Scientist: What surface does the binder cover on this target, the PTS EIIB type-4 domain-containing protein from Thermoanaerobacteraceae?

The target sequence is MGIIFWRVDGRLIHGQIAIAWARLLNVDEIAVISDEVVNDEFQKNLLELAVPPGVKLTVCSVKKAKKLIEKEYFKGKRTMVVFKYIKEAVQLVKEGINIPSLNIGGVYYSEGKTQYNKALSLDENDIKDLKFLKEKGVELFYQVAPMNEKEPLTKYVSL

The starting minibinder is MLKRIIKLYQRFAKKFRGRLDSDMLEVVNLALQAYSELEKDPKSKKARKLIDEAIKLVEKHMEKNYEFYGAFYDNLMKVKELTQ

Folding the sequences together gives this model.
Amino acid sequence: MGIIFWRVDGRLIHGQIAIAWARLLNVDEIAVISDEVVNDEFQKNLLELAVPPGVKLTVCSVKKAKKLIEKEYFKGKRTMVVFKYIKEAVQLVKEGINIPSLNIGGVYYSEGKTQYNKALSLDENDIKDLKFLKEKGVELFYQVAPMNEKEPLTKYVSL
Amino acid sequence: MLKRIIKLYQRFAKKFRGRLDSDMLEVVNLALQAYSELEKDPKSKKARKLIDEAIKLVEKHMEKNYEFYGAFYDNLMKVKELTQ
Repeated sequence: MGIIFWRVDGRLIHGQIAIAWARLLNVDEIAVISDEVVNDEFQKNLLELAVPPGVKLTVCSVKKAKKLIEKEYFKGKRTMVVFKYIKEAVQLVKEGINIPSLNIGGVYYSEGKTQYNKALSLDENDIKDLKFLKEKGVELFYQVAPMNEKEPLTKYVSL
Repeated sequence: MLKRIIKLYQRFAKKFRGRLDSDMLEVVNLALQAYSELEKDPKSKKARKLIDEAIKLVEKHMEKNYEFYGAFYDNLMKVKELTQ
């Protein structure tokens, strides 16, 4: 109960992979936590088209997410959190929120990034952020889809 | 289910038409036409053909613009499954 799964996915919930996770975990709610997404009506409306029936969609800023967590908003629910970027997870941890384990599920290539695996492309800032999360005790694992093997992120990236 | 999806897609297209290129608009229109047909006739072969056309167009563009085309792909695949 509460937040049962924390994922970074640059594709958010699109393309059926995050939906497969939501079904496997029997979630009641998907919380998309991203300052970029919350301020983009186009992205928000696309998420609304994609969310499964019977699952609540919450889209909020990092600041709002901190408040919701501190007020125990997610208590009594099965919630999956999806960040668009690794930095958003870092922002929550810096605000004092405990993230026990973080699925690095999809960080996709763009100019300036190094590709470590099919869905794992990172730049210098991403590496810095991942080192911070590791230092804070966050378990970091790479697993794109539920059917994939869960792998420690350090299999691919020196942290 | 289909009535809700049709309304959502119509509102989306109306609100964001100026941000959609011709291929994006075609995906929306094919999906709307297919879903409206299925609402009238759940066994419509015309609707199945329209869904398949939409899926092909989505698959052609998904890698470049996953944010948009991925959202439509999810619903198209779900509705296709229901027609089988």

Colleague: It covers a helical stretch bearing the target's Phe42, Asn45, Leu46 and Leu49, and a neighbouring loop around His14 and Gly15, mainly using its own first and fourth helices. All the structures and outcomes here are computed, so each verdict on binding is a prediction rather than a measurement.

Scientist: In the binder's first helix, Arg19 rests against the target's Phe42. What does Arg19Leu do?

Colleague: The mutant scores far below the starting design, which remains the incumbent. It has no reliably predicted binding pose. Arginine's length or charge may matter, but there are no new contacts to judge by.

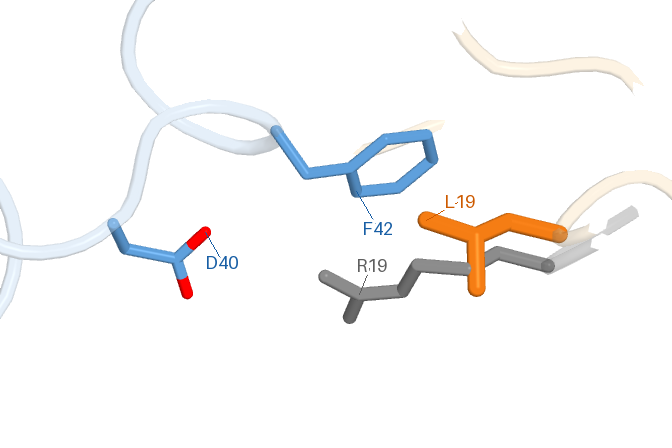
Arg19Leu near the target's Asp40 and Phe42, with the old side chain gray, the new one orange and target residues blue. In every panel, a dashed line is a polar contact in that particular model; the discussion ignores those that don't recur across predictions.

Scientist: Asp74, in the fourth helix, lies against the target's Gly15 and Gln16 and hydrogen-bonds to their backbone. How about Asp74Asn?

Colleague: Predicted affinity rises, and this becomes the incumbent. Asn74 hydrogen-bonds to the backbone of the target's Ile13, Gly15 and Ala50, and touches Gly15 and Ile19. An amide can donate hydrogen bonds as well as accept them, which probably suits this backbone better than a carboxylate does.

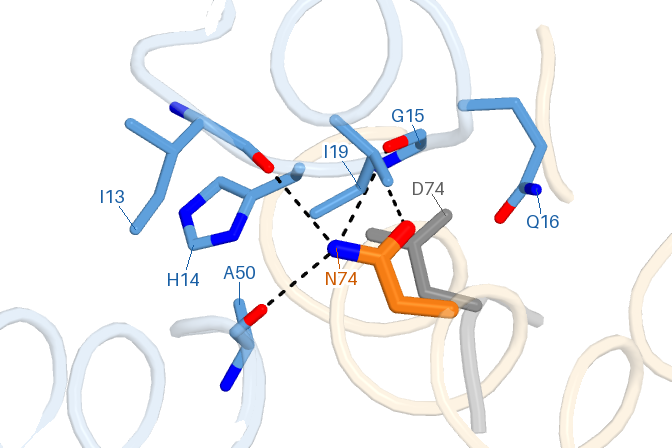
Asp74Asn with the target's Ile13, His14, Gly15, Gln16, Ile19 and Ala50.

Scientist: Further along that helix, Met77 now leans on the target's Gln16. What about Met77Gln?

Colleague: It is predicted to be neutral, so methionine stays. Gln77 only grazes Gln16, while Asn74 gains contact with that residue and loses its bonds to Ile13 and Ala50. The methionine contact seems to contribute little.

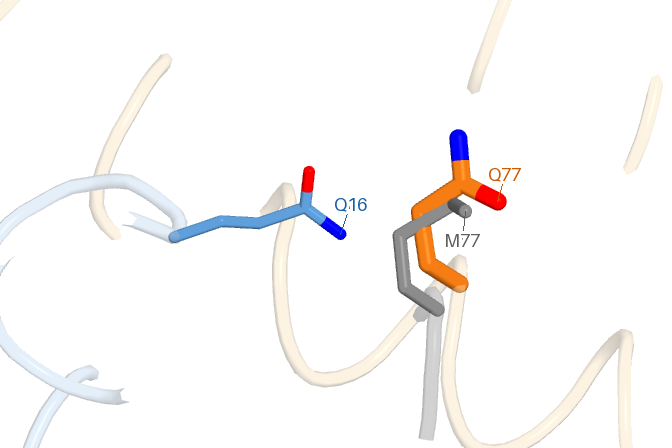
Met77Gln beside the target's Gln16.

Scientist: Phe16, in the first helix, meets the target's Glu41, Phe42 and Asn45. And Phe16Tyr?

Colleague: The mutant scores level with the incumbent and is not kept. Tyrosine still lies against Phe42 and Asn45, adding hydrogen bonds to Asn45 and the Glu41 backbone, while the binder's Lys15 loses its salt bridge to Glu41. The shared ring may be what counts.

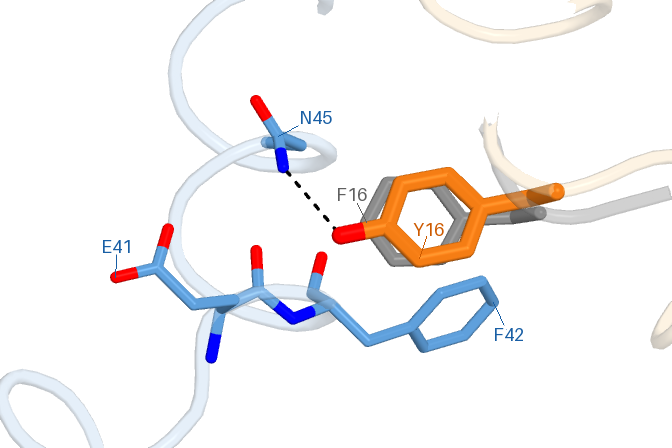
Phe16Tyr with the target's Glu41, Phe42 and Asn45.

Scientist: Suppose that same Phe16 is changed by Phe16Gln, together with Arg4Phe at a first-helix position with no stable target contact?

Colleague: The pair is predicted to be strongly deleterious and is dropped. No dependable pose emerges. Losing the ring beside the target's Phe42 is a plausible cause, but either mutation could be responsible.

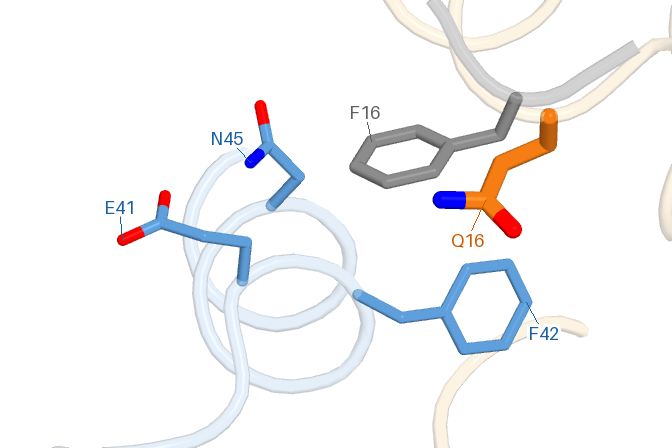
Phe16Gln, with the mutant laid onto the earlier pose, near the target's Glu41, Phe42 and Asn45.

Scientist: Back at Arg19, which touches the target's Phe42, what happens with Arg19Phe?

Colleague: Predicted affinity falls sharply, so arginine stays. The new ring still contacts Phe42, and the contacts don't explain the drop. Since leucine also fares badly, I infer that hydrophobic contact cannot replace arginine's charge or flexible reach.

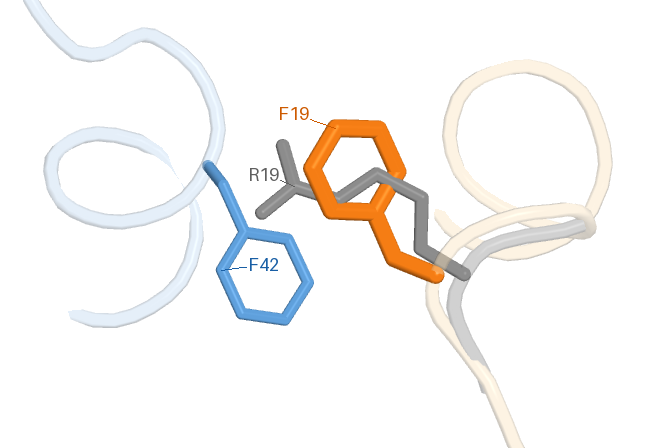
Arg19Phe beside the target's Phe42.

Scientist: Asn29, in the second helix, has no lasting target contact, while Phe72, in the fourth, sits against the target's Leu49. What of Asn29Asp with Phe72Gln?

Colleague: This mutant scores far above the incumbent and takes its place. Asp29 stays off the target, and Gln72 only brushes Leu46 and Leu49. Elsewhere, the binder's Leu8 reaches Glu48, Asn75 settles against Leu49, and Lys78 hydrogen-bonds to the Leu49 backbone, though the Lys15 salt bridge and Met77 contact disappear. Removing the bulky ring may let the helices seat better, but neither mutation can be credited alone.

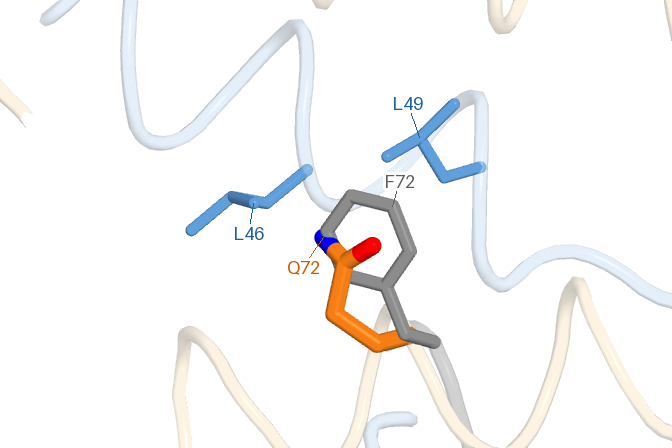
Phe72Gln with the target's Leu46 and Leu49.

Scientist: Phe16 now touches the target's Phe42 and Asn45, and Tyr66, in the fourth helix, touches its Arg11. How does Phe16Leu with Tyr66Arg fare?

Colleague: Together they are expected to hurt, and neither is kept. Leu16 retains both partners, but Arg66 puts a positive charge beside the target's Arg11. The binder's Glu63 loses its salt bridge to Arg11, and its Phe12 loses contact with Phe42. Repulsion, the missing ring at 16, or both could be to blame.

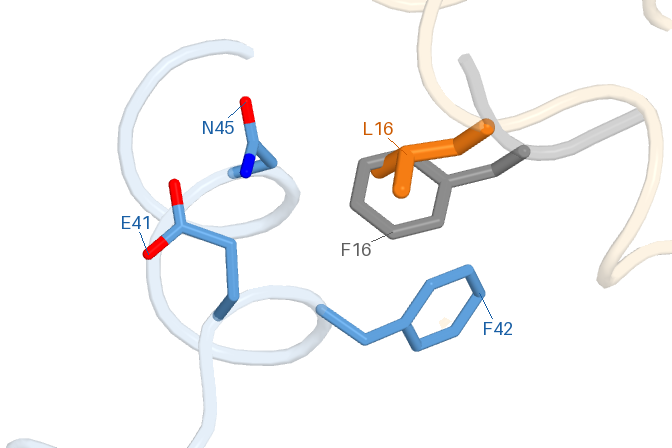
Phe16Leu with the target's Glu41, Phe42 and Asn45.

Scientist: In the incumbent, Asn74 bonds to the backbone of the target's Ile13, Gly15 and Ala50 and touches Ile19. What does Asn74Gln give?

Colleague: Predicted affinity falls, so asparagine remains. Gln74 touches Ala50 but trades those bonds for one to the His14 backbone. The binder's Gly70 also loses its backbone hydrogen bond with Gly15, and the Glu63 salt bridge goes. The extra methylene probably misplaces the amide.

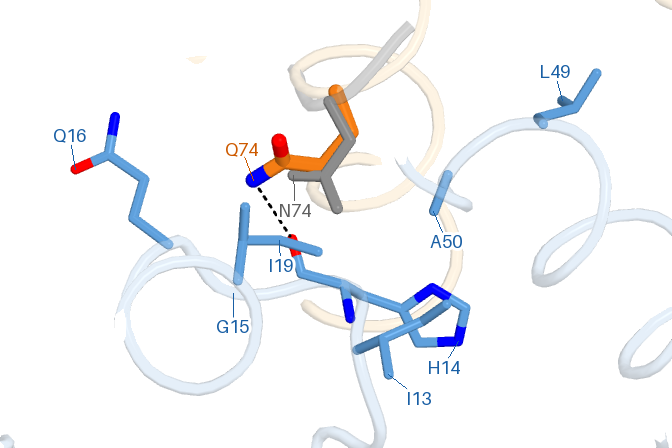
Asn74Gln with the target's Ile13 to Gln16, Ile19, Leu49 and Ala50.

Scientist: Leu20, in the loop after the first helix, shares the target's Phe42 with Phe16. What if Phe16Tyr is paired with Leu20Phe?

Colleague: Predicted affinity hardly moves, and the incumbent stands. Tyr16 keeps the ring's contacts and hydrogen-bonds to Asn45, while Phe20 has no consistent target contact. Direct contact from position 20 may be dispensable, although gains elsewhere could mask a cost.

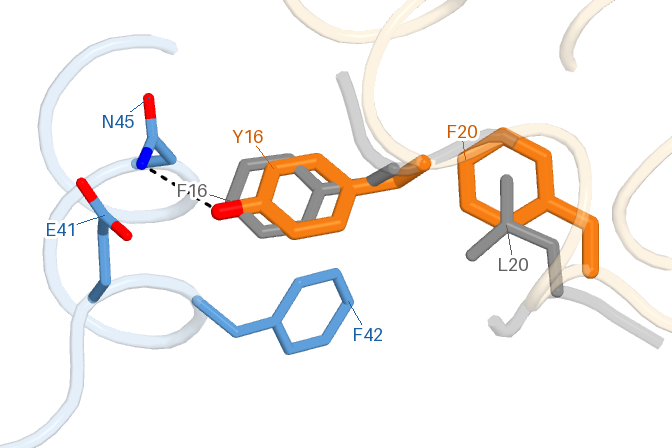
Phe16Tyr and Leu20Phe with the target's Glu41, Phe42 and Asn45.

Scientist: Near the end of the fourth helix, Glu81 forms a salt bridge with the target's Arg23. And Glu81Gly?

Colleague: That is expected to hurt badly, and it is discarded. The bridge is gone, and contacts shift far away, with the binder's Leu8 leaving Glu48 and Leu49. Glycine is a poor helix former, so the cause may be a loosened helix rather than the lost charge.

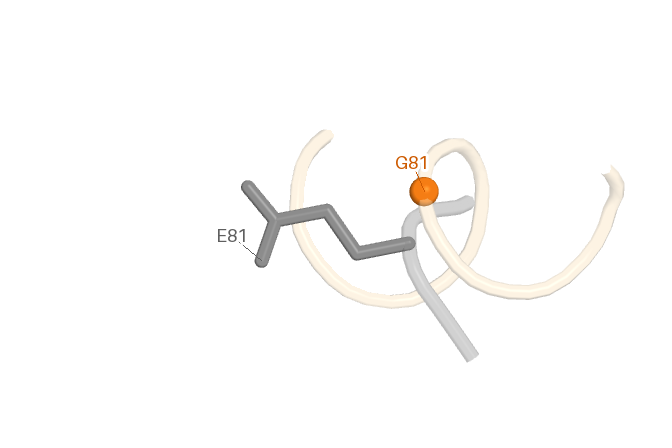
Glu81Gly, with the old binder laid onto the new pose and no target residue close enough to draw.

Scientist: Returning to Asn74 and its bonds to the target's backbone, what about Asn74Val?

Colleague: It scores below the incumbent, which is retained. Valine still touches the target's Gly15 and Ala50, but its side chain cannot hydrogen-bond, and the bond between the binder's Gly70 and Gly15 is lost too. Filling the space apparently isn't enough.

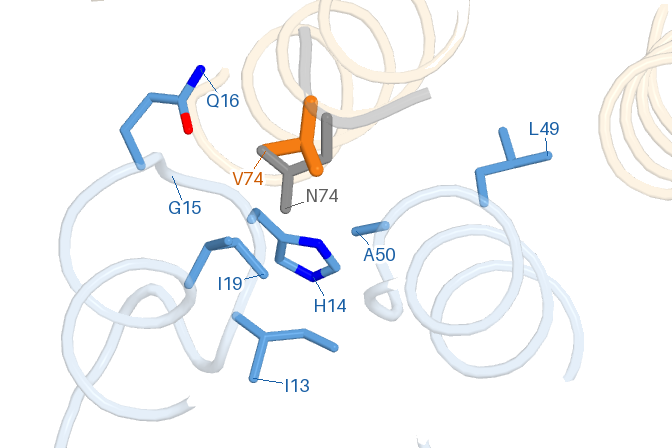
Asn74Val with the target's Ile13 to Gln16, Ile19, Leu49 and Ala50.

Scientist: What follows from Leu20Ala, at the loop residue resting on the target's Phe42?

Colleague: A steep fall in predicted affinity, so leucine stays. Ala20 makes no regular target contact, and Asn74 loses touch with the target's Ile19. Phe20 also lacks target contact, yet is tolerated alongside Tyr16, so bulk here may support the binder's own loop.

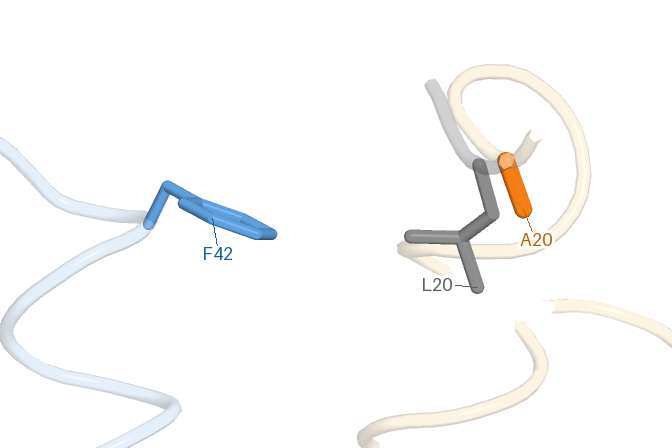
Leu20Ala near the target's Phe42.

Scientist: Glu53, in the third helix, has no persistent contact with the target. What does Glu53Gln do?

Colleague: It is predicted to be highly deleterious and is not adopted. Gln53 stays off the target too, but the binder's Leu8 leaves Glu48 and Leu49 and Gly70 loses its bond to Gly15, while other contacts appear. An effect on the binder's fold or charge is possible, but the contacts give no clear cause.

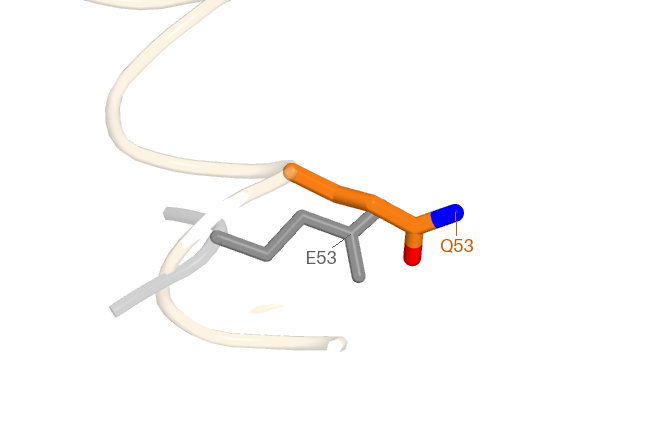
Glu53Gln, with no target residue close enough to draw.

Scientist: Lys78, in the fourth helix, hydrogen-bonds to the backbone of the target's Leu49 and Val51 and lies along Pro52 and Pro53. How about Lys78Leu?

Colleague: The mutant scores about the same as the incumbent, so lysine is kept. Leu78 touches only Pro53, while Asn74 gains a hydrogen bond to the target's Gln16 and leaves Ile19. Lysine's bonds may add little because water can satisfy the same groups.

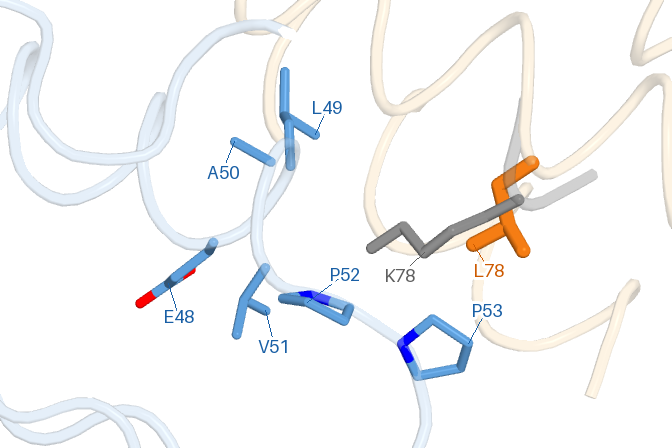
Lys78Leu with the target's Glu48 to Pro53.

Scientist: Take Glu81 again, with its bridge to the target's Arg23. What about Glu81Tyr?

Colleague: It is predicted to be neutral, leaving the incumbent in place. Tyr81 has no sustained target contact, so the bridge appears expendable. That supports the idea that glycine's cost comes from weakening the helix.

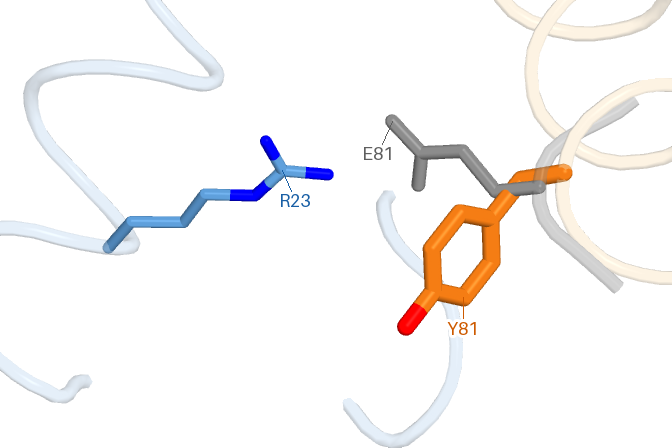
Glu81Tyr near the target's Arg23.

Scientist: Leu38, in the second helix, is off the interface, while Glu67, in the fourth, touches the target's His14, Gln43 and Leu46. What of Leu38Ile with Glu67Leu?

Colleague: They are expected neither to help nor to hurt, and are not carried forward. Ile38 remains off the target. Leu67 shifts to the target's Arg11, Leu12 and His14, with a backbone hydrogen bond to His14, while Gly70 loses its bond to Gly15. The gains and losses may cancel.

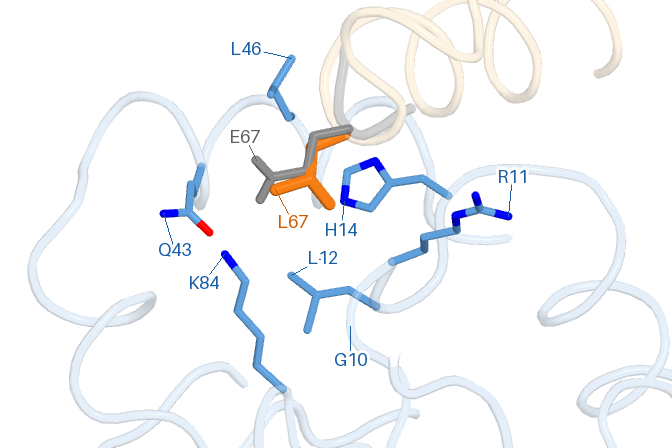
Glu67Leu with the target's Gly10, Arg11, Leu12, His14, Gln43, Leu46 and Lys84.

Scientist: Which design comes out best overall?

Colleague: The one carrying Asn29Asp, Phe72Gln and Asp74Asn, which scores far above the start and has a confidently predicted interface.

Its sequence is MLKRIIKLYQRFAKKFRGRLDSDMLEVVDLALQAYSELEKDPKSKKARKLIDEAIKLVEKHMEKNYEFYGAQYNNLMKVKELTQ

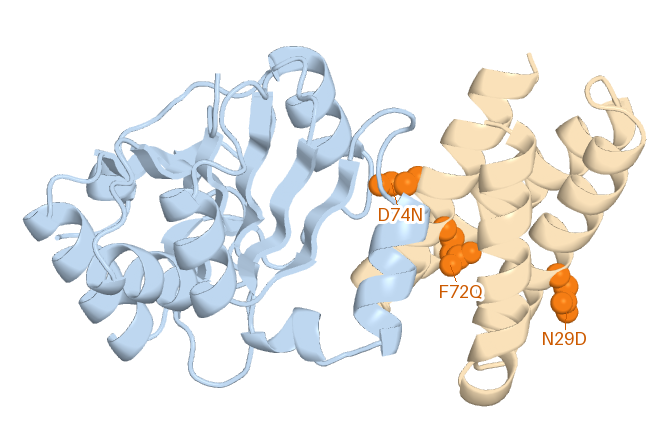
The final complex, with the target pale blue, the binder pale orange and side chains differing from the start as orange spheres.

Scientist: So what does this target want from a binder?

Colleague: The predictions favor nonpolar cover over the target's Phe42, Leu46 and Leu49, supplied by binder residues such as Leu8, Tyr9, Phe12, Phe16, Phe68 and Ala71. Beside Phe42, they favor arginine at binder position 19, a bulky residue at 20 and probably an aromatic ring at 16. Against the backbone of the target's Ile13, Gly15 and Ala50, they favor a short amide, Asn74, over aspartate, glutamine or valine. Gln72 and Asp29 are favored as a pair, and positions 67, 77 and 78 look more forgiving.

The predictions argue against leucine or phenylalanine at binder position 19, alanine at 20, glycine at 81, glutamine in place of Glu53 and, less certainly, a positive charge facing the target's Arg11. Extra hydrogen bonds alone do not reliably raise predicted affinity, and the residues that hold the binder in shape may matter as much as those touching the target.